An aspartate in a loop of the target, an RCK N-terminal domain-containing protein from Flavobacterium urocaniciphilum, offered a polar foothold beside a largely hydrophobic helical surface. The binder was a 113-residue nanobody. All structures and binding effects here were computed estimates, and only experiments could confirm them.

Target sequence: MVAMFFYKMIFMRNVYVYDKKKYFYFFLRKRLINDFNLLRINESEMLNFKSTNNNDICIFVLNDVIDAIDFIKFNSLFKDRIIICTEKKYIHEEFNILLKNKSVDISKLKNGFVQDLLFKINKLITY

Starting nanobody: QVQLQESGGGLVQPGGSLRLSCAASGTIFSSRLLGWYRQAPGKERELVASITSKGLAAYAESVEGRFTISRDNVKNTLYLQMNSLKPEDTAMYYCRDFNSNSWGQGTQVTVSS

Modelled complex:
């Protein structure tokens, strides 16, 4: 227990997950907890969230364009190491172009969106 | 300290197949996030495929359907099965342990028309 917790803190890449509804964080945790240090940002924490280290990655669930202002703050804090996940096809299409292929459509339980997200996360891991 | 050594590269005709191996030593293999990268002359290394500790694989769009990443936690070996090879796949191929940020020395794959 203690050794695994220590291992996660030192050797695993931090992946922050912001989702107002919280469901996506738990979905990812079940699949990726052994490979990434998944850290939830809830809505109350967002206002006081501060800068991260250079290697941290953010998954931002964006389902309402009014929340794009919050995305702009997080994109700045994470220095473009951010991936948008959305259930809205038009948001996915727009932000995939804007962010150069850093958006994932999670609207369907199709096979492949987890693999697409995983590839995009790993592509953001620099050497 | 993690040591990685690739093998299995070579010269092959378009449409051919190769299987790359990456032997790991000196560390716990089964809990690692692992991947294959490639680098053509004059270009950046690019991620080709990755595999999680639980075996979830993800691929670059350019190789999906043609390449298969796998791992053998008993032999501490990472594999890349490359089918339907194209001249564009010509590169030095590297395995990476993302957790330790360790790389192998690479194995050359040349697909010659």
């Amino acid at each position: 227990m203690v050794a695994m917790f220590f291992y996660k803190m030192i050797f695993m890449r931090n992946v922050y997950v912001y989702d107002k509804k919280k469901y996506f964080y738990f979905f990812l945790r079940k699949r990726l907890i052994n490979d990434f240090n998944l850290l939830r940002i809830n809505e109350s924490e967002m206002l006081n969230f501060k800068s991260t280290n250079n290697n941290d990655i953010c998954i931002f669930v964006l389902n309402d364009v009014i929340d794009a202002i919050d995305f702009i703050k997080f994109n700045s804090l994470f220095k473009d190491r951010i991936i948008i996940c959305t259930e809205k096809k038009y948001i996915h299409e727009e932000f995939n172009i804007l962010l150069k292929n850093k958006s994932v459509d999670i609207s369907k339980l199709k096979n492949g969106f987890v693999q697409d997200l995983l590839f995009k996360i790993n592509k953001l891991i620099t050497y | 300290q993690v040591q990685l050594q690739e093998s299995g590269g070579g010269l092959v005709q378009p449409g051919g197949s190769l299987r790359l191996s990456c032997a790991a030593s000196g560390t716990i293999f089964s809990s690692r996030l692992l991947g294959w990268y490639r680098q053509a002359p004059g270009k950046e290394r690019e991620l080709v495929a990755s595999i999680t500790s639980k075996g979830l694989a993800a691929y670059a769009e350019s190789v999906e359907g043609r390449f298969t990443i796998s791992r053998d936690n008993v032999k501490n070996t990472l594999y890349l099965q490359m089918n339907s090879l194209k001249p564009e796949d010509t590169a030095m191929y590297y395995c990476r342990d993302f957790n330790s940020n360790s790389w192998g020395q690479g194995t050359q794959v040349t697909v010659s028309s």

Numbering ran sequentially along each chain. The binder's CDR2 met that aspartate, D35, and the target helix carrying Q115, L118, F119 and N122. CDR1 and CDR3 reached the target's Y7, while framework residues touched its F119 and Y127. Each candidate applied several swaps to the incumbent, the best design so far.

## Candidate 1

Think of S53I, R96K, N99D and N101D as a large predicted downgrade to binding. Binder S53, R96 and N99 had hydrogen-bonded to target D35, the T126 backbone and Y7, respectively. No reliable complex emerged, possibly because isoleucine lacked serine's hydroxyl and the other polar partners changed too.

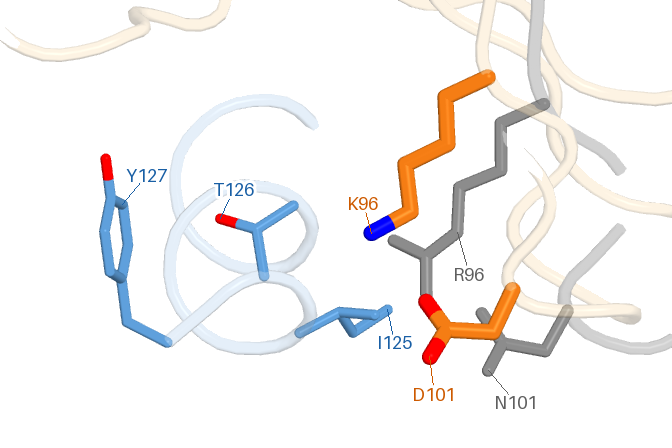
R96K and N101D near target I125, T126 and Y127, with old side chains gray, new ones orange and target residues blue. Each close-up shows one of several predicted models, with close polar atoms joined by dashes; the discussion ignores those that don't recur across predictions.

## Candidate 2

The binder with S31T, L56V and Y59I was predicted to underperform the incumbent badly. L56 had rested against target Q115 and L118, whereas the shorter valine only grazed V114 and L118, a plausible cost. Binder positions 31 and 59 stayed peripheral.

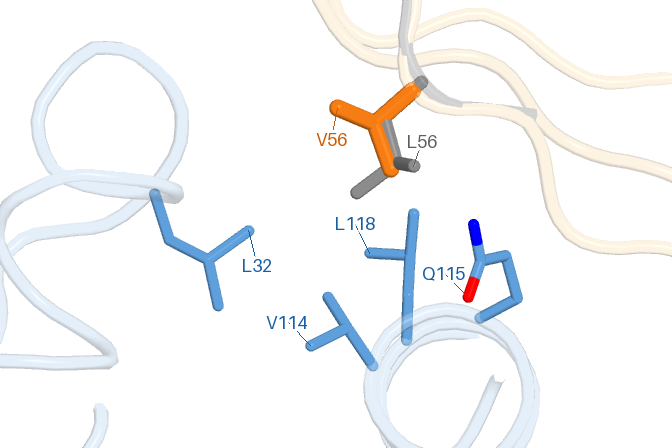
L56V beside target V114, Q115 and L118.

## Candidate 3

Under R32K, S50T and L56F, the modelled interaction was disfavoured. Binder T50 kept the hydrogen bond to target N122 and added contact with L118, while F56 extended to V114. However, K32 lost arginine's hydrogen bond to target Y7, which may have outweighed the extra packing.

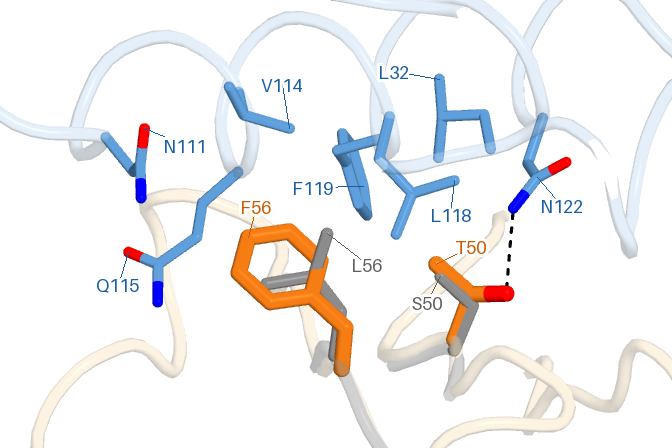
L56F and S50T among target V114, Q115, L118 and N122.

## Candidate 4

For L33D, T52R and S53D, the computed verdict was strongly detrimental. Binder L33 had leaned on target F36, T52 on D35 and L118, and S53 had hydrogen-bonded to D35. The variant found no dependable placement, perhaps because it brought negative charges to an acidic and aromatic patch.

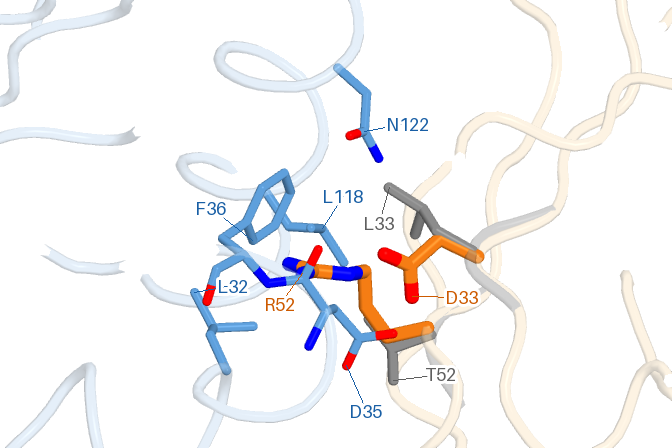
T52R and L33D, laid onto the earlier pose, near target D35, F36 and L118.

## Candidate 5

In this model, S53D, Y59E and R96S appeared to leave the binder far worse at binding. Its position became uncertain. Aspartate at 53 could have repelled target D35, and serine at 96 was probably too short to reach the target's T126 backbone as arginine had.

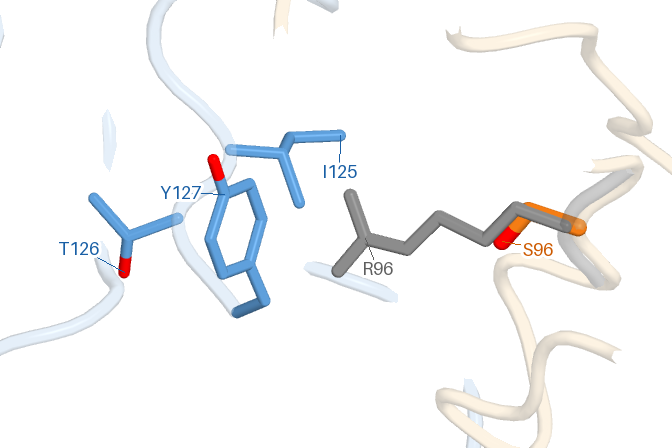
R96S, laid onto the earlier pose, near target I125, T126 and Y127.

## Candidate 6

Put simply, L33P, L56M, N99Q and N101G were predicted to make the binder stick much less tightly. No convincing complex formed. Proline may have distorted CDR1 where leucine had met target F36, and the longer glutamine may have misplaced the hydrogen bond to target Y7.

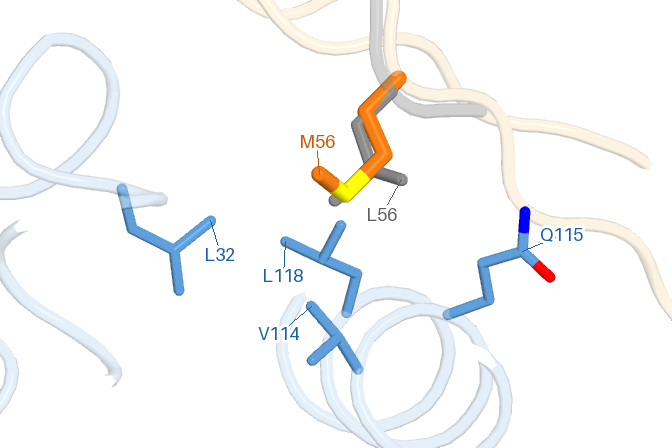
L56M beside target V114, Q115 and L118.

## Candidate 7

S31L, R96Y and N101W amounted to a predicted downgrade. Binder L31 gained packing against target M4 and Y7 and a backbone hydrogen bond to Y7, while W101 lay against target R13. Y96 removed a positive charge near R13 but lost the hydrogen bond to the T126 backbone, which may have mattered more.

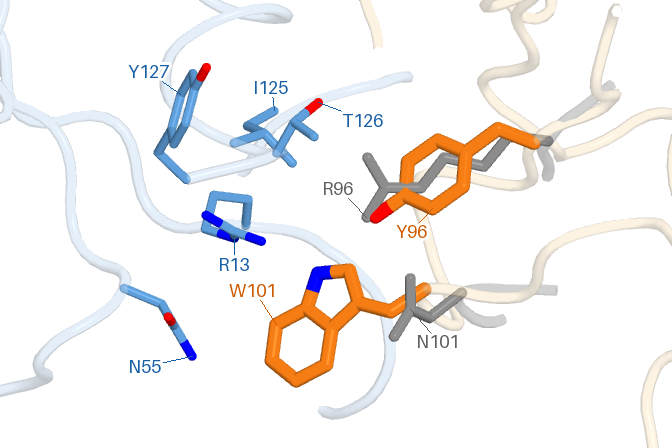
R96Y and N101W near target R13, T126 and Y127.

## Candidate 8

The binder with T52S, S53Y, L56I and S100T was predicted to outbind the incumbent, and replaced it. Y53 gave up serine's side-chain hydrogen bond to target D35, kept the backbone one and settled against N34. I56 added target R31 and V114 to leucine's contacts, T100 reached F11, and S52 touched the target only lightly.

Elsewhere, binder F29 gained target A3 and Y7, and binder R32 gained M4. Broader packing probably helped, though no swap could be credited alone.

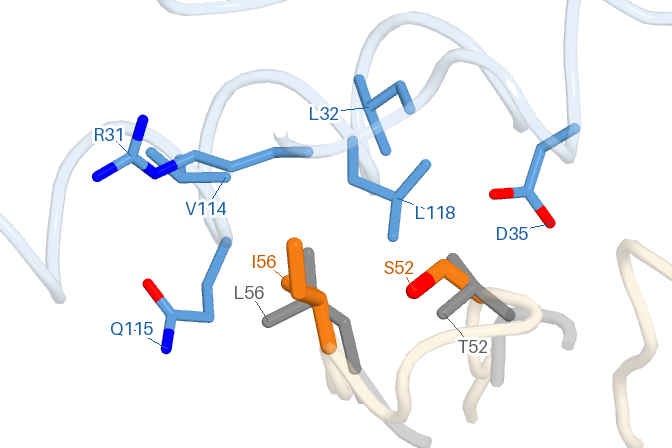
L56I and T52S among target R31, D35, V114 and L118.

## Candidate 9

With S50L, S52N, Y53K and T100W, the computed interaction was heavily disfavoured. The binding geometry was unresolved. Leucine could not supply the hydroxyl that binder S50 had offered target N122, and the larger residues at 52 and 100 may have crowded the interface.

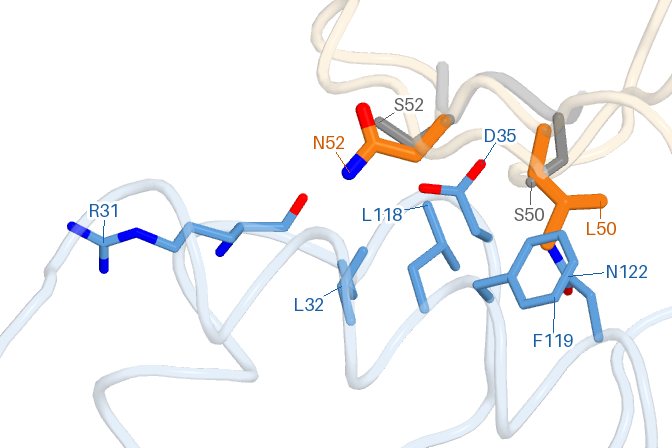
S50L and S52N, laid onto the earlier pose, near target D35, L118 and N122.

## Candidate 10

The predicted verdict on L34V, K54Q and Y59F was beneficial, and all three were carried forward. Binder Q54 kept lysine's hydrogen bond to the target's K30 backbone and also lay against its R31. Removing a positive charge beside those basic residues plausibly helped.

Binder V34 made no stable contact, and F59 still only brushed target F119. Meanwhile, binder R32 gained a hydrogen bond to target N34, and binder L33 gained packing and a backbone hydrogen bond with D35.

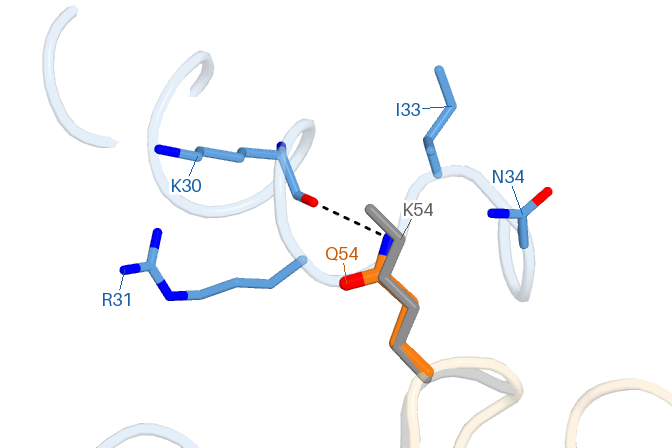
K54Q beside target K30, R31 and N34.

## Candidate 11

F29V, Y53F, I56T and T100L appeared to leave the modelled binder much worse at binding. It could not be placed reliably. Valine offered less surface to target A3 and Y7, and threonine put a polar group where isoleucine had met target V114 and L118. Either might have contributed.

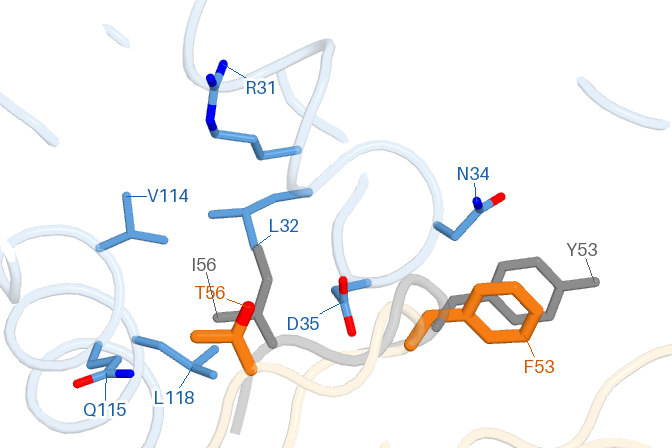
I56T and Y53F near target N34, D35, V114 and L118.

## Candidate 12

L33F, R96K and N99R were expected to loosen the binder's hold greatly. Binder L33 had fitted against target D35 and F36, N99 had contacted F11 and the D35 backbone, and R96 had hydrogen-bonded to the I125 and T126 backbone. No credible complex remained, possibly because the bulkier residues at 33 and 99 did not fit.

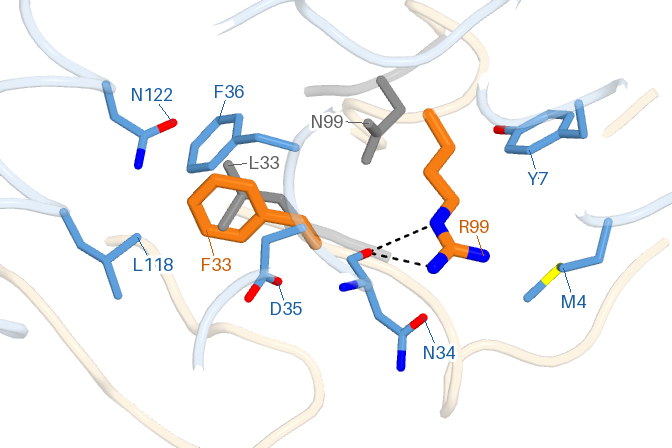
N99R and L33F near target Y7, D35 and F36.

## Candidate 13

Think of S52T, Y53W, Q54R and A57P as a steep downgrade in predicted binding. The arrangement of the chains was uncertain. Arginine restored a positive charge beside target K30 and R31, and tryptophan enlarged the ring against target N34, but neither effect was isolated.

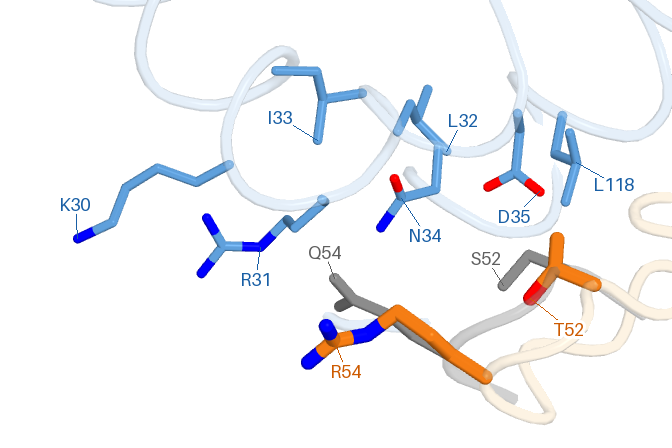
Q54R and S52T near target K30, R31 and D35.

## Candidate 14

The binder with F29M, Y53L and F98V was predicted to fall far short of the incumbent. The replaced rings had covered target A3 and Y7, N34, and N122 and I125, respectively. Losing so much flat surface together might explain why no trustworthy complex emerged.

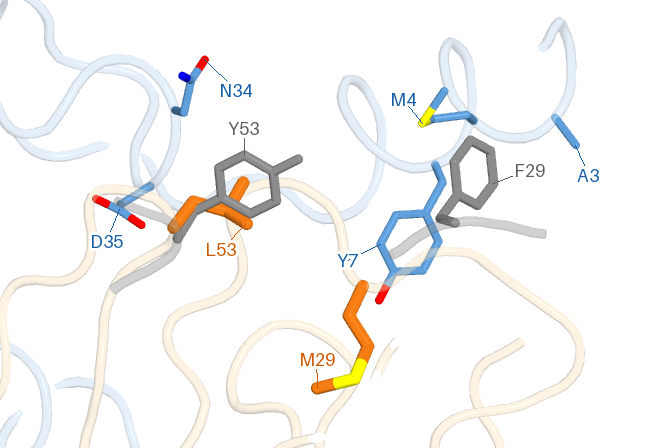
Y53L and F29M near target A3, Y7, N34 and D35.

## Candidate 15

Under F29L, S31V and A57P, the predicted interaction was favoured, making this the incumbent. Binder L29 kept target A3 and Y7 and added M4, so a ring was not essential there. P57 rested on target Q115, which alanine had only skimmed, while binder V31 made no lasting contact.

Binder L33 gained target L118 and N99 hydrogen-bonded to Y7, although binder R45 lost its packing on Y127 and I56 lost L118. A57P had also appeared in candidate 13, so its companions evidently mattered.

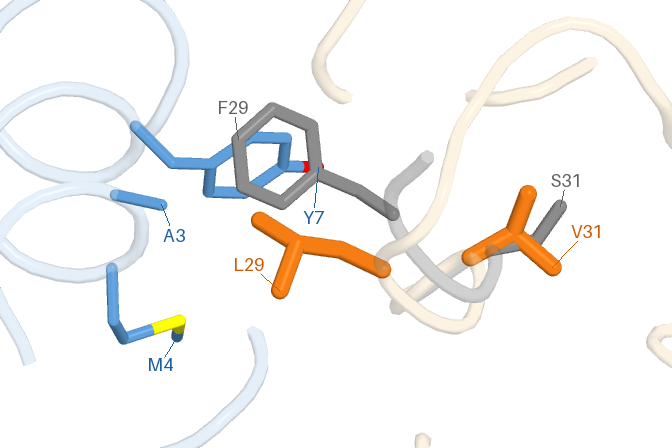
F29L and S31V near target A3, M4 and Y7.

## Candidate 16

R32I, I56M, P57L and F59Q drew a computed verdict of severely detrimental. The binder had no clear placement. Isoleucine lacked the reach with which arginine had spanned target M4, Y7 and N34, and replacing I56 and P57 may have loosened CDR2 against target V114 and Q115.

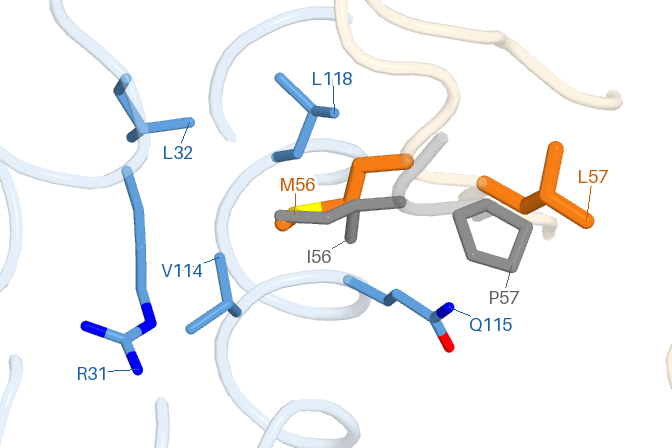
I56M and P57L beside target R31, V114 and Q115.

## Candidate 17

In the model, I56Y, P57N, A58L and F98H left the binder far worse at binding. No dependable complex was found. Binder A58 had sat against target L118 and F119, perhaps with no room for leucine, and histidine offered target I125 a more polar ring than F98 had.

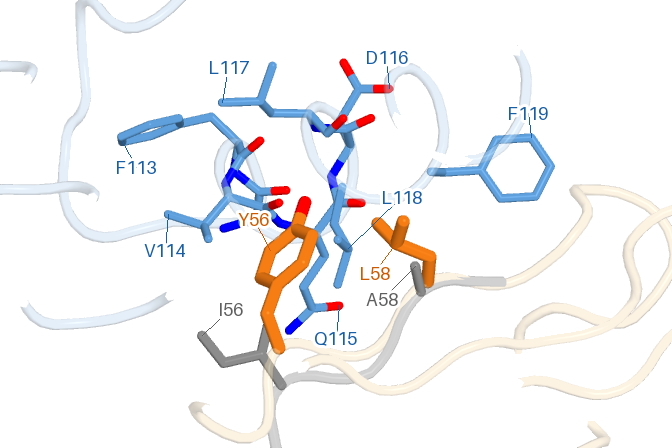
I56Y and A58L, laid onto the earlier pose, near target V114, L118 and F119.

## Candidate 18

Put simply, L33R, S52N and Y53F made the predicted grip much weaker. The complex was again unresolved. Arginine might have paired with target D35, but it replaced a leucine nestled against F36 and L118, where a charge was probably costly.

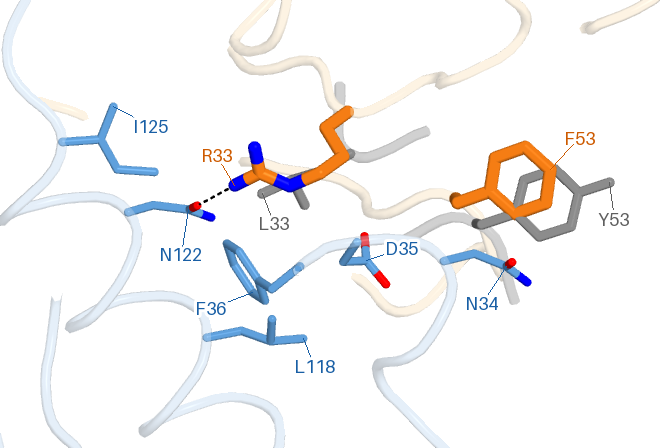
L33R and Y53F near target N34, D35, F36 and L118.

## The resulting design

Candidate 15 was the overall best, combining its swaps with those of candidates 8 and 10. Its predicted binding was far better than the start's, with a confidently modelled interface.

Final nanobody: QVQLQESGGGLVQPGGSLRLSCAASGTILSVRLVGWYRQAPGKERELVASISYQGIPAFAESVEGRFTISRDNVKNTLYLQMNSLKPEDTAMYYCRDFNTNSWGQGTQVTVSS

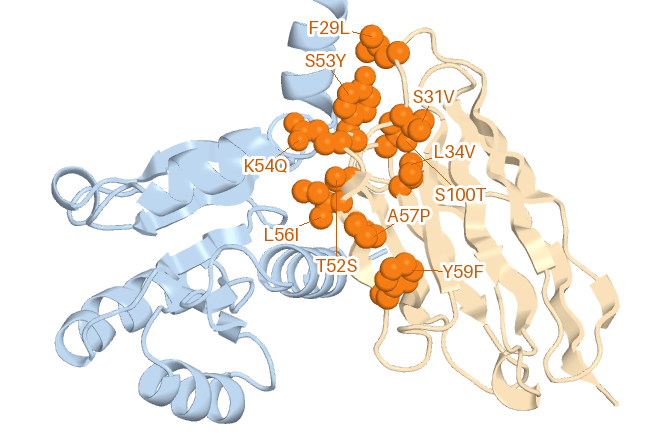
The final complex, with the target pale blue, the binder pale orange and side chains that differ from the start as orange spheres.

## What the target wanted

The predictions favoured moderate hydrophobic side chains on the target's helices: binder L29 against A3, M4 and Y7, I56 and P57 against V114 and Q115, and small A58 against L118 and F119. Binder F98 covered target I125, while framework L47, A60 and W103 supported the contacts with F119 and Y127.

Around target D35, they favoured binder L33 and Y53, each combining packing with a backbone hydrogen bond, and neutral Q54 beside the basic K30 and R31. Polar groups were best kept at binder S50 for N122, R96 for the T126 backbone, and R32 and N99 near Y7.

Every candidate that replaced binder R32, L33, S50, R96, F98 or N99 fared worse, as did those with acid near target D35 or an aromatic ring at binder position 56. Because swaps always came in groups, these were patterns to avoid rather than proven individual effects.